# Substitutions in an antibody Fv against a Dabb family protein

The target was a Dabb family protein from Bacteroidota. Its modelled binding site combined a largely hydrophobic helical stretch near the C-terminus, the strand that follows it, and several charged side chains around them.

Target sequence: MSKRILIVILCILSYSCSTTTKPETPVQTPKLQHVVLIQYKDSVTSEEFKAIAQGAQTLKEIEGVHNLQYTTNVSPEGLNKGYTHSLTLYFENETDRDEVYLPHPIHQAFVKLFVPFTSDVLVYDYWEE

Starting Fv: VH: DVQLVESGGGLVQPGGSLRLSCTVSGITYSNYQDTWVRQAPGKGLEYIGYINDGGSTYYADSVKGRFTISKDTSKNTVYLQMNSLRAEDTAVYYCARYSFGGGDEYLWGQGTLVTVSS VL: DIQMTQSPSTLSASVGDRVTITCQSSQNSYYPLYVSWYQQKPGKAPKLLIYWDKYLKSGVPSRFSGSGSGTEFTLTISSLQPDDFATYYCAGQYLGQHITFGQGTKLEIK

A model of the two together, with the target as the first chain:
Amino acid sequence: MSKRILIVILCILSYSCSTTTKPETPVQTPKLQHVVLIQYKDSVTSEEFKAIAQGAQTLKEIEGVHNLQYTTNVSPEGLNKGYTHSLTLYFENETDRDEVYLPHPIHQAFVKLFVPFTSDVLVYDYWEE
Amino acid sequence: DVQLVESGGGLVQPGGSLRLSCTVSGITYSNYQDTWVRQAPGKGLEYIGYINDGGSTYYADSVKGRFTISKDTSKNTVYLQMNSLRAEDTAVYYCARYSFGGGDEYLWGQGTLVTVSS
Amino acid sequence: DIQMTQSPSTLSASVGDRVTITCQSSQNSYYPLYVSWYQQKPGKAPKLLIYWDKYLKSGVPSRFSGSGSGTEFTLTISSLQPDDFATYYCAGQYLGQHITFGQGTKLEIK
């Protein structure tokens, strides 16, 4: 629903100046943010890290996946609790997560690729405001 | 190494109650799930329920409403409270821990026998 | 409910044989279905052989292997040894659900 606020009153009182209709900003559907924090086993090799990073990029091929990022934790605060990597993306809605992303063969393959090398994984989903 | 030890099994009459304990020793990772599994004589493995490190529980339909899983983190112990016991609850009861990432497998205890005599 | 179905229920074989046990899921889940394989001898707790479909638990002989994906998974013993006569269970875990066991496969000496 868009509402227009008519800002024409000042122009009418002055002279025939251009009317400005300030469109109300459309109500945005909140986006569903998907945050995965990852701690890897000490034994993981650089070749295995490379394969995991390549696998993470394949998630971009899944319909409904937006702004996929797989990267390292660069926080200097000393509060990372061993989570050295993150995977983040967002969905337009729960359906894209629950019915498209989670059961998708590419996602299942990625989970089986990276999880055996992890020592901990935290998943935090939230609605943007 | 991580080790699980069940205790509290024994003979109980139908309608009675029994509490099993599973004590976990050794170094474990966070983000784990402690599971109860039973095996009736001559039968296969039957999942009963779990409790995770956050305290959330789940129960199989066969025991829902009669069995309760709880834990005492200060003792690193998981409990299975069994009420309204029936003859078909006779089984060896195992506890198992899955430690996501750090223990890539379920680790099992030795089991404790529960006999419900009618 | 989602079921794990093993076949065969009983398998007779001789030392040195190659044996294969199959486990099938009743449906594909929203969360990755992953399969583990257990060996159980009479009076003993189940012992993990294979986890995450194909990874061998430390100390398990290399004659054991796991494979499969989607809804079909196999445990293979490449050359059967006397110590391998036991009952074998597959177990699967689905998104938002508990672990589910197959009904078991008894491997007997021929």
């Amino acid at each position: 629903m868009s509402k227009r606020i008519l800002i024409v009153i000042l122009c009418i009182l002055s002279y025939s100046c251009s009317t400005t209709t300030k469109p109300e900003t459309p109500v945005q559907t909140p986006k569903l943010q998907h945050v995965v924090l990852i701690q890897y086993k000490d034994s993981v090799t650089s070749e295995e890290f490379k394969a995991i990073a390549q696998g993470a990029q394949t998630l971009k091929e899944i319909e409904g996946v937006h702004n996929l990022q797989y990267t390292t934790n660069v926080s200097p605060e000393g509060l990372n609790k061993g989570y050295t990597h993150s995977l983040t993306l967002y969905f337009e809605n729960e359906t894209d997560r629950d019915e498209v992303y989670l059961p998708h063969p590419i996602h299942q393959a990625f989970v089986k690729l990276f999880v055996p090398f992890t020592s901990d994984v935290l998943v935090y989903d939230y609605w943007e405001e | 190494d991580v080790q699980l030890v069940e205790s509290g099994g024994g003979l109980v009459q139908p309608g009675g109650s029994l509490r099993l304990s599973c004590t976990v020793s050794g170094i474990t990772y966070s983000n784990y799930q402690d599971t109860w599994v039973r095996q009736a004589p001559g039968k296969g493995l039957e999942y009963i329920g779990y409790i995770n490190d956050g305290g959330s529980t789940y129960y199989a339909d066969s025991v829902k409403g009669r069995f309760t899983i709880s834990k005492d983190t200060s003792k690193n112990t998981v409990y299975l409270q069994m009420n309204s016991l029936r003859a078909e609850d006779t089984a060896v009861y195992y506890c198992a821990r899955y430690s996501f990432g750090g223990g890539d497998e379920y680790l099992w205890g030795q089991g404790t026998l529960v006999t419900v005599s009618s | 409910d989602i079921q794990m179905t093993q076949s065969p229920s009983t398998l007779s074989a001789s030392v040195g044989d190659r044996v294969t046990i199959t486990c099938q899921s009743s449906q594909n889940s929203y969360y990755p279905l992953y399969v583990s394989w257990y060996q159980q001898k009479p009076g003993k707790a189940p012992k993990l052989l294979i986890y995450w479909d194909k990874y061998l638990k430390s100390g398990v002989p290399s004659r054991f292997s796991g494979s499969g994906s989607g809804t079909e998974f196999t445990l293979t013993i490449s050359s059967l040894q006397p110590d391998d006569f036991a009952t074998y269970y597959c177990a699967g875990q689905y998104l938002g659900q508990h672990i589910t066991f197959g009904q078991g496969t008894k491997l007997e000496i021929k």

The prefixes H: and L: mark the binder's heavy and light chains, and residues without a prefix belong to the target. Numbering is sequential along each chain and follows no antibody scheme. Nothing was tested at the bench, so all structures and effects on binding are a model's predictions. Each trial was built on and compared with the template, meaning the best design up to that point.

## CDR-H3 and the flanking loops

Trial 1 combined H:glycine 102 to asparagine, L:tyrosine 30 to isoleucine and L:aspartate 53 to serine. H:Gly102 had only grazed Thr118 and Ser119, L:Tyr30 had rested against Pro103, and L:Asp53 had formed a salt bridge with Lys112. Together, the substitutions were expected to reduce affinity sharply, and the model found no reliable placement for the Fv. Losing the charge pair or crowding CDR-H3 could have been responsible, but the effects could not be separated.

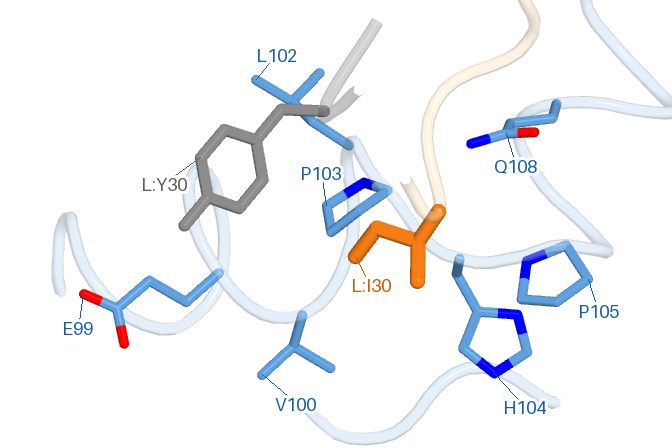
L:tyrosine 30 to isoleucine near Pro103, His104 and Gln108, with the old side chain gray, the new one orange and target residues blue. Dashes in these pictures mark polar contacts in a single prediction; the discussion ignores those that don't recur across predictions.

Trial 2 changed H:glycine 101 to proline, at a CDR-H3 position that had lightly brushed Lys41, Thr118 and Ser119. This was expected to enhance affinity, and the variant became the template. The proline packed against Val115, Asp120 and Val121, while neighbouring H:Phe100 gave up its contact with Val121. The ring probably supplied a compact nonpolar surface for the two valines, and it may also have stiffened the glycine-rich loop.

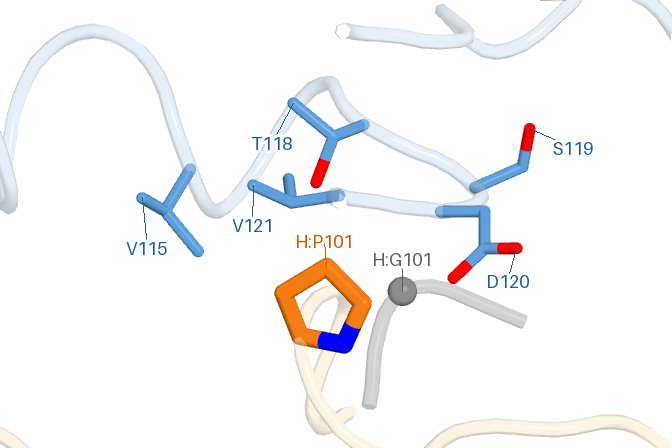
H:glycine 101 to proline beside Val115, Asp120 and Val121.

Trial 3 brought together H:asparagine 31 to threonine, L:tyrosine 51 to leucine and L:aspartate 53 to asparagine. In the template, H:Asn31 hydrogen-bonded to Asp120, the framework residue L:Tyr51 just reached Lys41, and L:Asp53 lay against Lys112 in a salt bridge. A large reduction in affinity was expected, with no dependable bound structure. Asparagine keeps roughly the shape of aspartate without its charge, so a weaker pairing with Lys112 was one plausible contributor.

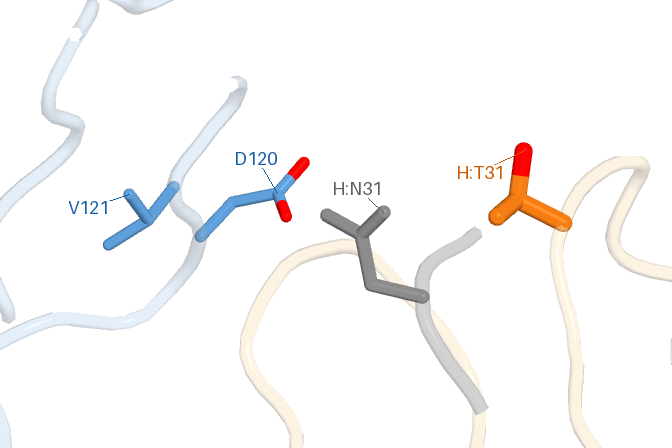
H:asparagine 31 to threonine next to Asp120 and Val121.

Trial 4 made a single substitution in CDR-L2, L:tyrosine 55 to histidine. The tyrosine had leaned on Pro116 and Phe117. On this template, histidine was expected to reduce affinity greatly. The complex could not be modelled with confidence, which left no contacts to explain the loss.

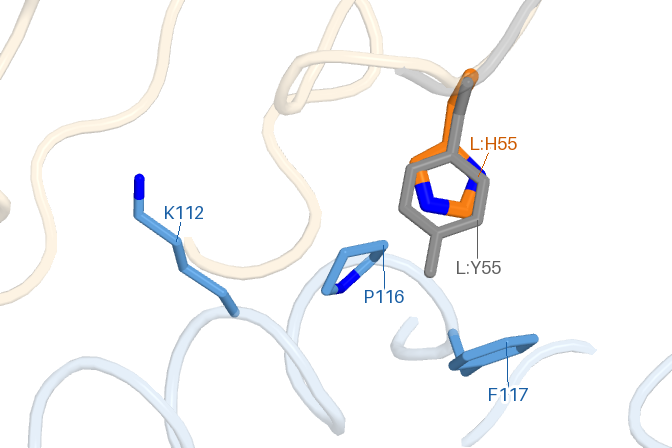
L:tyrosine 55 to histidine with Lys112, Pro116 and Phe117.

## The margins of the interface

In trial 5, the substitution was H:tyrosine 29 to phenylalanine, at a CDR-H1 position with no consistent target contact. Removing the hydroxyl was expected to reduce affinity. Phenylalanine made no regular contact either, but the Fv shifted and H:Pro101 lost its packing against Val115 and Val121. The hydroxyl may have helped to position the heavy-chain loops indirectly.

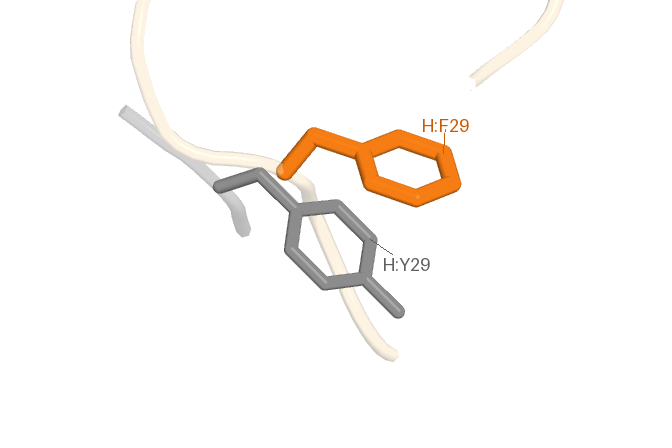
H:tyrosine 29 to phenylalanine, with no target residue near enough to draw.

Trial 6 changed H:glutamate 105 to leucine in CDR-H3, where the glutamate had no lasting contact with the target. Affinity was expected to fall steeply, and no credible binding arrangement emerged. Direct contacts did not account for this, although a hydrophobic replacement for a charged residue might have altered the loop's shape.

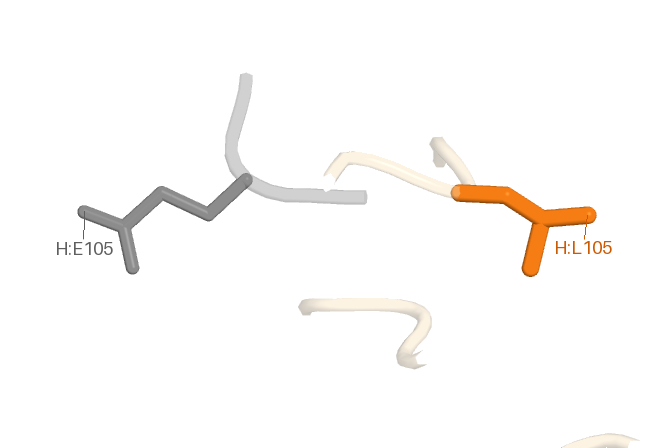
H:glutamate 105 to leucine, with no target residue within drawing distance.

Trial 7 combined H:glycine 102 to asparagine, L:proline 32 to isoleucine and L:leucine 95 to serine. The glycine had skimmed Val115, Pro116 and Thr118, the proline had scarcely reached Lys112, and the leucine had no regular partner on the target. The set was expected to reduce affinity severely, and the Fv's position became uncertain. Glycine and proline both strongly influence backbone shape, so changed loop geometry was a possible cause, though no single substitution could be blamed.

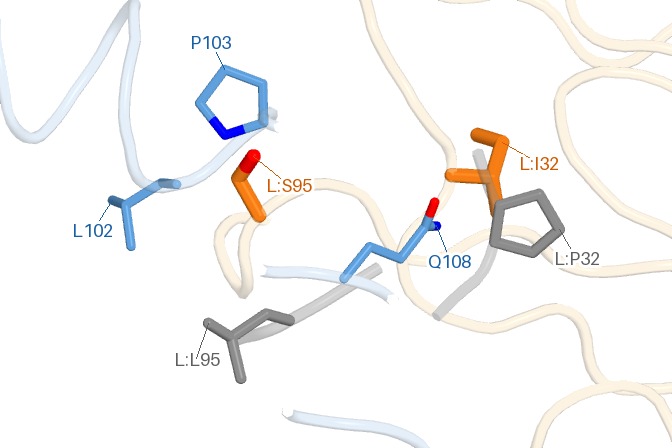
L:proline 32 to isoleucine and L:leucine 95 to serine, with Leu102, Pro103 and Gln108.

Trial 8 took L:tyrosine 31 to leucine, at a CDR-L1 position that had not steadily engaged the target. The expected result was a large reduction in affinity, without a trustworthy model of the complex. No lost target contact explained it, but the aromatic ring may have supported the surrounding loop.

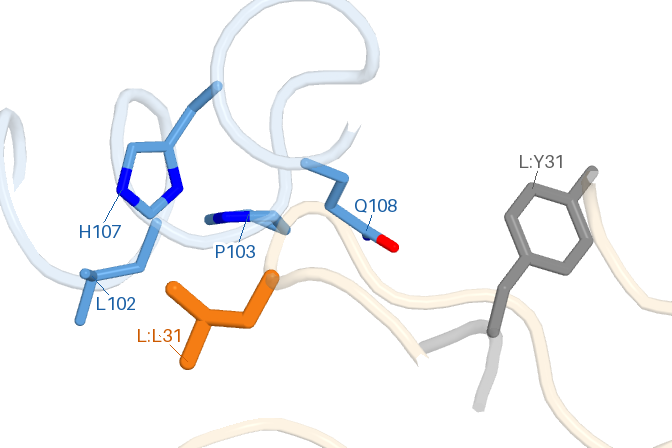
L:tyrosine 31 to leucine near Leu102, Pro103, His107 and Gln108.

## The strand and the helix face

Trial 9 changed H:proline 101 to lysine, replacing the ring that sat against Val115, Asp120 and Val121. Despite the nearby negative charge of Asp120, lysine was expected to reduce affinity markedly, and the model could not settle on a placement. With proline ahead of glycine and lysine far behind proline, this position seemed to favor a compact, rigid, nonpolar residue.

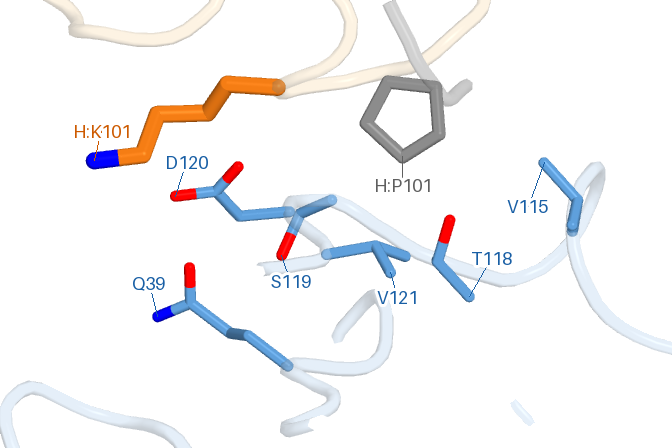
H:proline 101 to lysine among Gln39, Val115, Asp120 and Val121.

Trial 10 joined H:asparagine 31 to tyrosine, L:serine 29 to tyrosine and L:tryptophan 52 to lysine. H:Asn31 had hydrogen-bonded to Asp120, L:Ser29 had no stable contact in this template, and L:Trp52 had covered Val111, Lys112, Val115 and Pro116. These were expected to reduce affinity by a wide margin, and no reliable complex was obtained. Exchanging a broad aromatic surface for a positive charge beside Lys112 was a likely liability, though it was not tested alone.

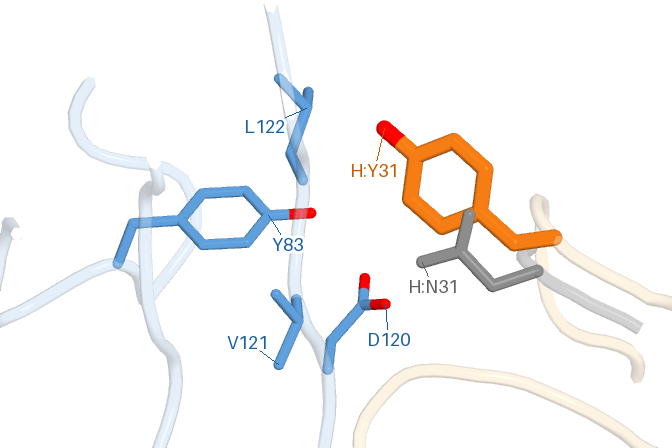
H:asparagine 31 to tyrosine beside Tyr83, Asp120, Val121 and Leu122.

Trial 11 combined H:serine 30 to arginine, L:proline 32 to leucine and L:lysine 54 to isoleucine. The serine had hydrogen-bonded to Asp120, the proline had grazed Lys112, and the lysine had no persistent target contact. The combination was expected to enhance affinity, so all three entered the template.

H:Arg30 lay against Asp120 and hydrogen-bonded to the Ser119 backbone, while L:Leu32 packed against Gln108, Val111 and Lys112. L:Ile54 found no steady partner, but L:Tyr51 gained a hydrogen bond to Lys41 and contact with Pro116. Leucine's nonpolar coverage of the helix and arginine's longer reach could both have helped, and their shares remained unknown.

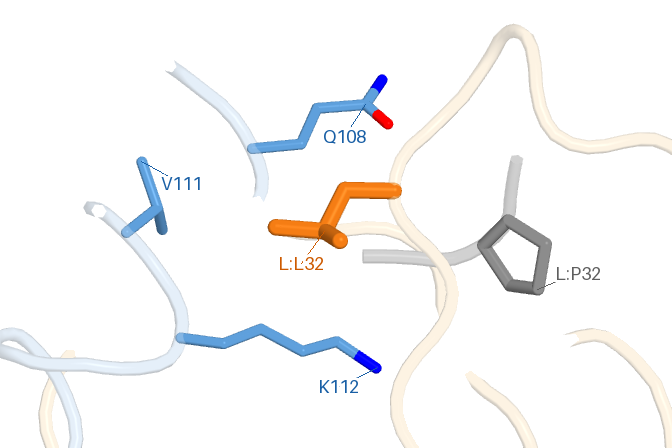
L:proline 32 to leucine with Gln108, Val111 and Lys112.

## The light-chain loops and the CDR-H3 tip

Trial 12 introduced L:serine 29 to alanine, L:leucine 32 to arginine and L:tyrosine 55 to serine. The backbone of L:Ser29 had hydrogen-bonded to Gln108, L:Leu32 had covered Gln108, Val111 and Lys112, and L:Tyr55 had met Pro116 and Phe117. Affinity was expected to drop substantially, and the binding geometry was unresolved. Arginine beside Lys112 may have been repelled, and serine offered little surface to replace the ring, but neither effect was isolated.

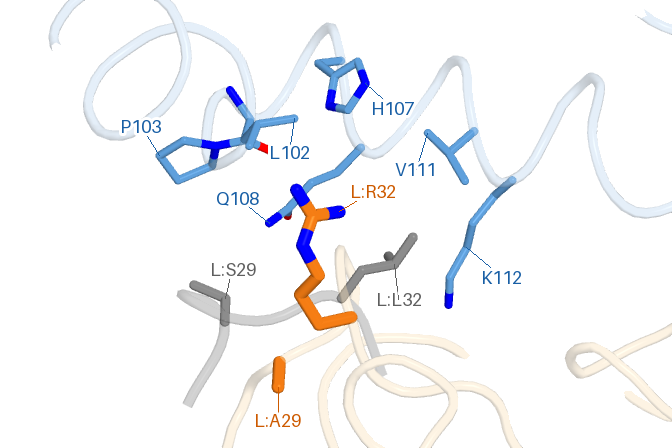
L:leucine 32 to arginine and L:serine 29 to alanine near Pro103, Gln108, Val111 and Lys112.

Trial 13 applied L:tyrosine 55 to histidine to the current template, where the tyrosine still touched Pro116 and Phe117. This time it was expected to enhance affinity, and it was carried forward. Histidine kept both contacts. Elsewhere, H:Arg30 traded its hydrogen bond to the Ser119 backbone for one to Tyr83 and a salt bridge with Asp120, and the L:Tyr30 backbone lost a hydrogen bond to Gln108.

Only the three substitutions from trial 11 distinguished this variant from that of trial 4. They may have anchored the Fv well enough to accommodate a smaller ring, since the local contacts alone did not explain the reversal.

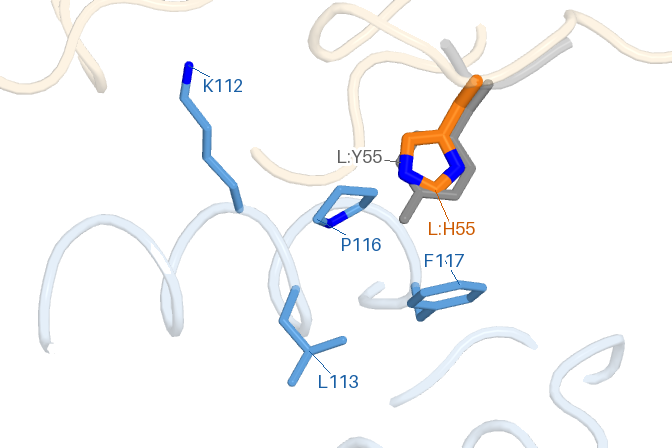
L:tyrosine 55 to histidine beside Lys112, Leu113, Pro116 and Phe117.

Trial 14 changed L:tyrosine 31 to threonine, where the tyrosine now made glancing contact with Gln108. The substitution was expected to reduce affinity. Threonine brushed Gln108 in much the same way, so the contacts offered no explanation. Taken with the leucine result, this suggested a structural role for tyrosine within the binder.

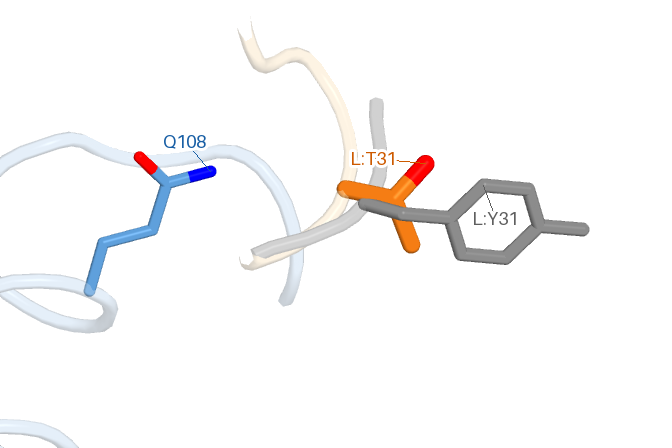
L:tyrosine 31 to threonine next to Gln108.

Trial 15 combined H:proline 101 to serine, H:glycine 102 to alanine and L:leucine 95 to tyrosine. The proline had packed against Val115, Asp120 and Val121, the glycine had skimmed Lys41, Val115, Pro116 and Thr118, and the leucine had no consistent contact. This group was expected to reduce affinity heavily, and the Fv could not be placed reliably. Loss of the proline's packing was a reasonable suspect, although the other two substitutions could also have mattered.

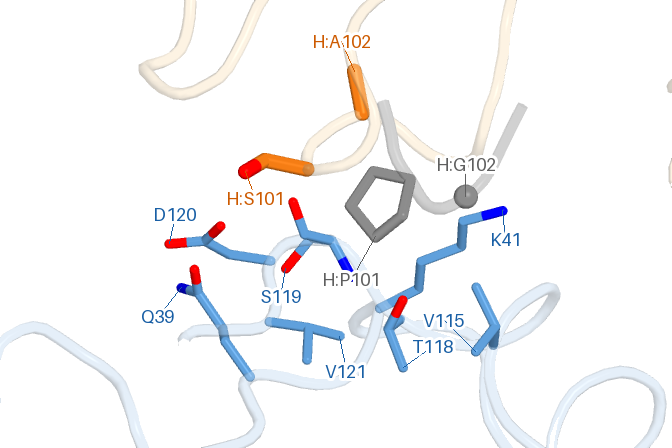
H:proline 101 to serine and H:glycine 102 to alanine with Lys41, Val115, Asp120 and Val121.

## The interface as a whole

The best design came from trial 13 and was expected to have much higher affinity than the starting Fv, with moderate confidence in its modelled interface. Its new residues were H:Arg30, H:Pro101, L:Leu32, L:Ile54 and L:His55.

Final Fv: VH: DVQLVESGGGLVQPGGSLRLSCTVSGITYRNYQDTWVRQAPGKGLEYIGYINDGGSTYYADSVKGRFTISKDTSKNTVYLQMNSLRAEDTAVYYCARYSFPGGDEYLWGQGTLVTVSS VL: DIQMTQSPSTLSASVGDRVTITCQSSQNSYYLLYVSWYQQKPGKAPKLLIYWDIHLKSGVPSRFSGSGSGTEFTLTISSLQPDDFATYYCAGQYLGQHITFGQGTKLEIK

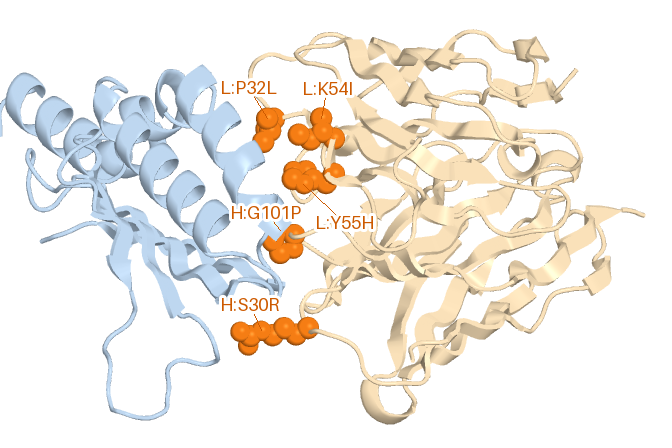
The final complex, with the target pale blue, the binder pale orange and side chains that differ from the start as orange spheres.

The predictions favored nonpolar packing along the target's helix and strand: compact H:Pro101 against Val115 and Val121, aliphatic L:Leu32 beside Val111, and broad L:Trp52 across Val111, Lys112, Val115 and Pro116. The rings of L:Tyr51 and L:His55 added coverage of Pro116, although histidine's advantage over tyrosine depended on the rest of the design.

Around that core, they favored complementary charges, with H:Arg30 facing Asp120, H:Asp104 facing Lys41 and L:Asp53 facing Lys112. H:Asn31 added a hydrogen bond to Asp120, and L:Tyr30 touched Pro103 while hydrogen-bonding to the Asp98 backbone.

The predictions disfavored lysine in place of H:Pro101. They also went against combinations that put positive charge near Lys112, neutralized L:Asp53 or enlarged H:Gly102, though those changes were never tested singly. Finally, they favored keeping H:Tyr29, H:Glu105 and L:Tyr31, where every substitution tried was expected to reduce affinity despite little or no direct contact with the target.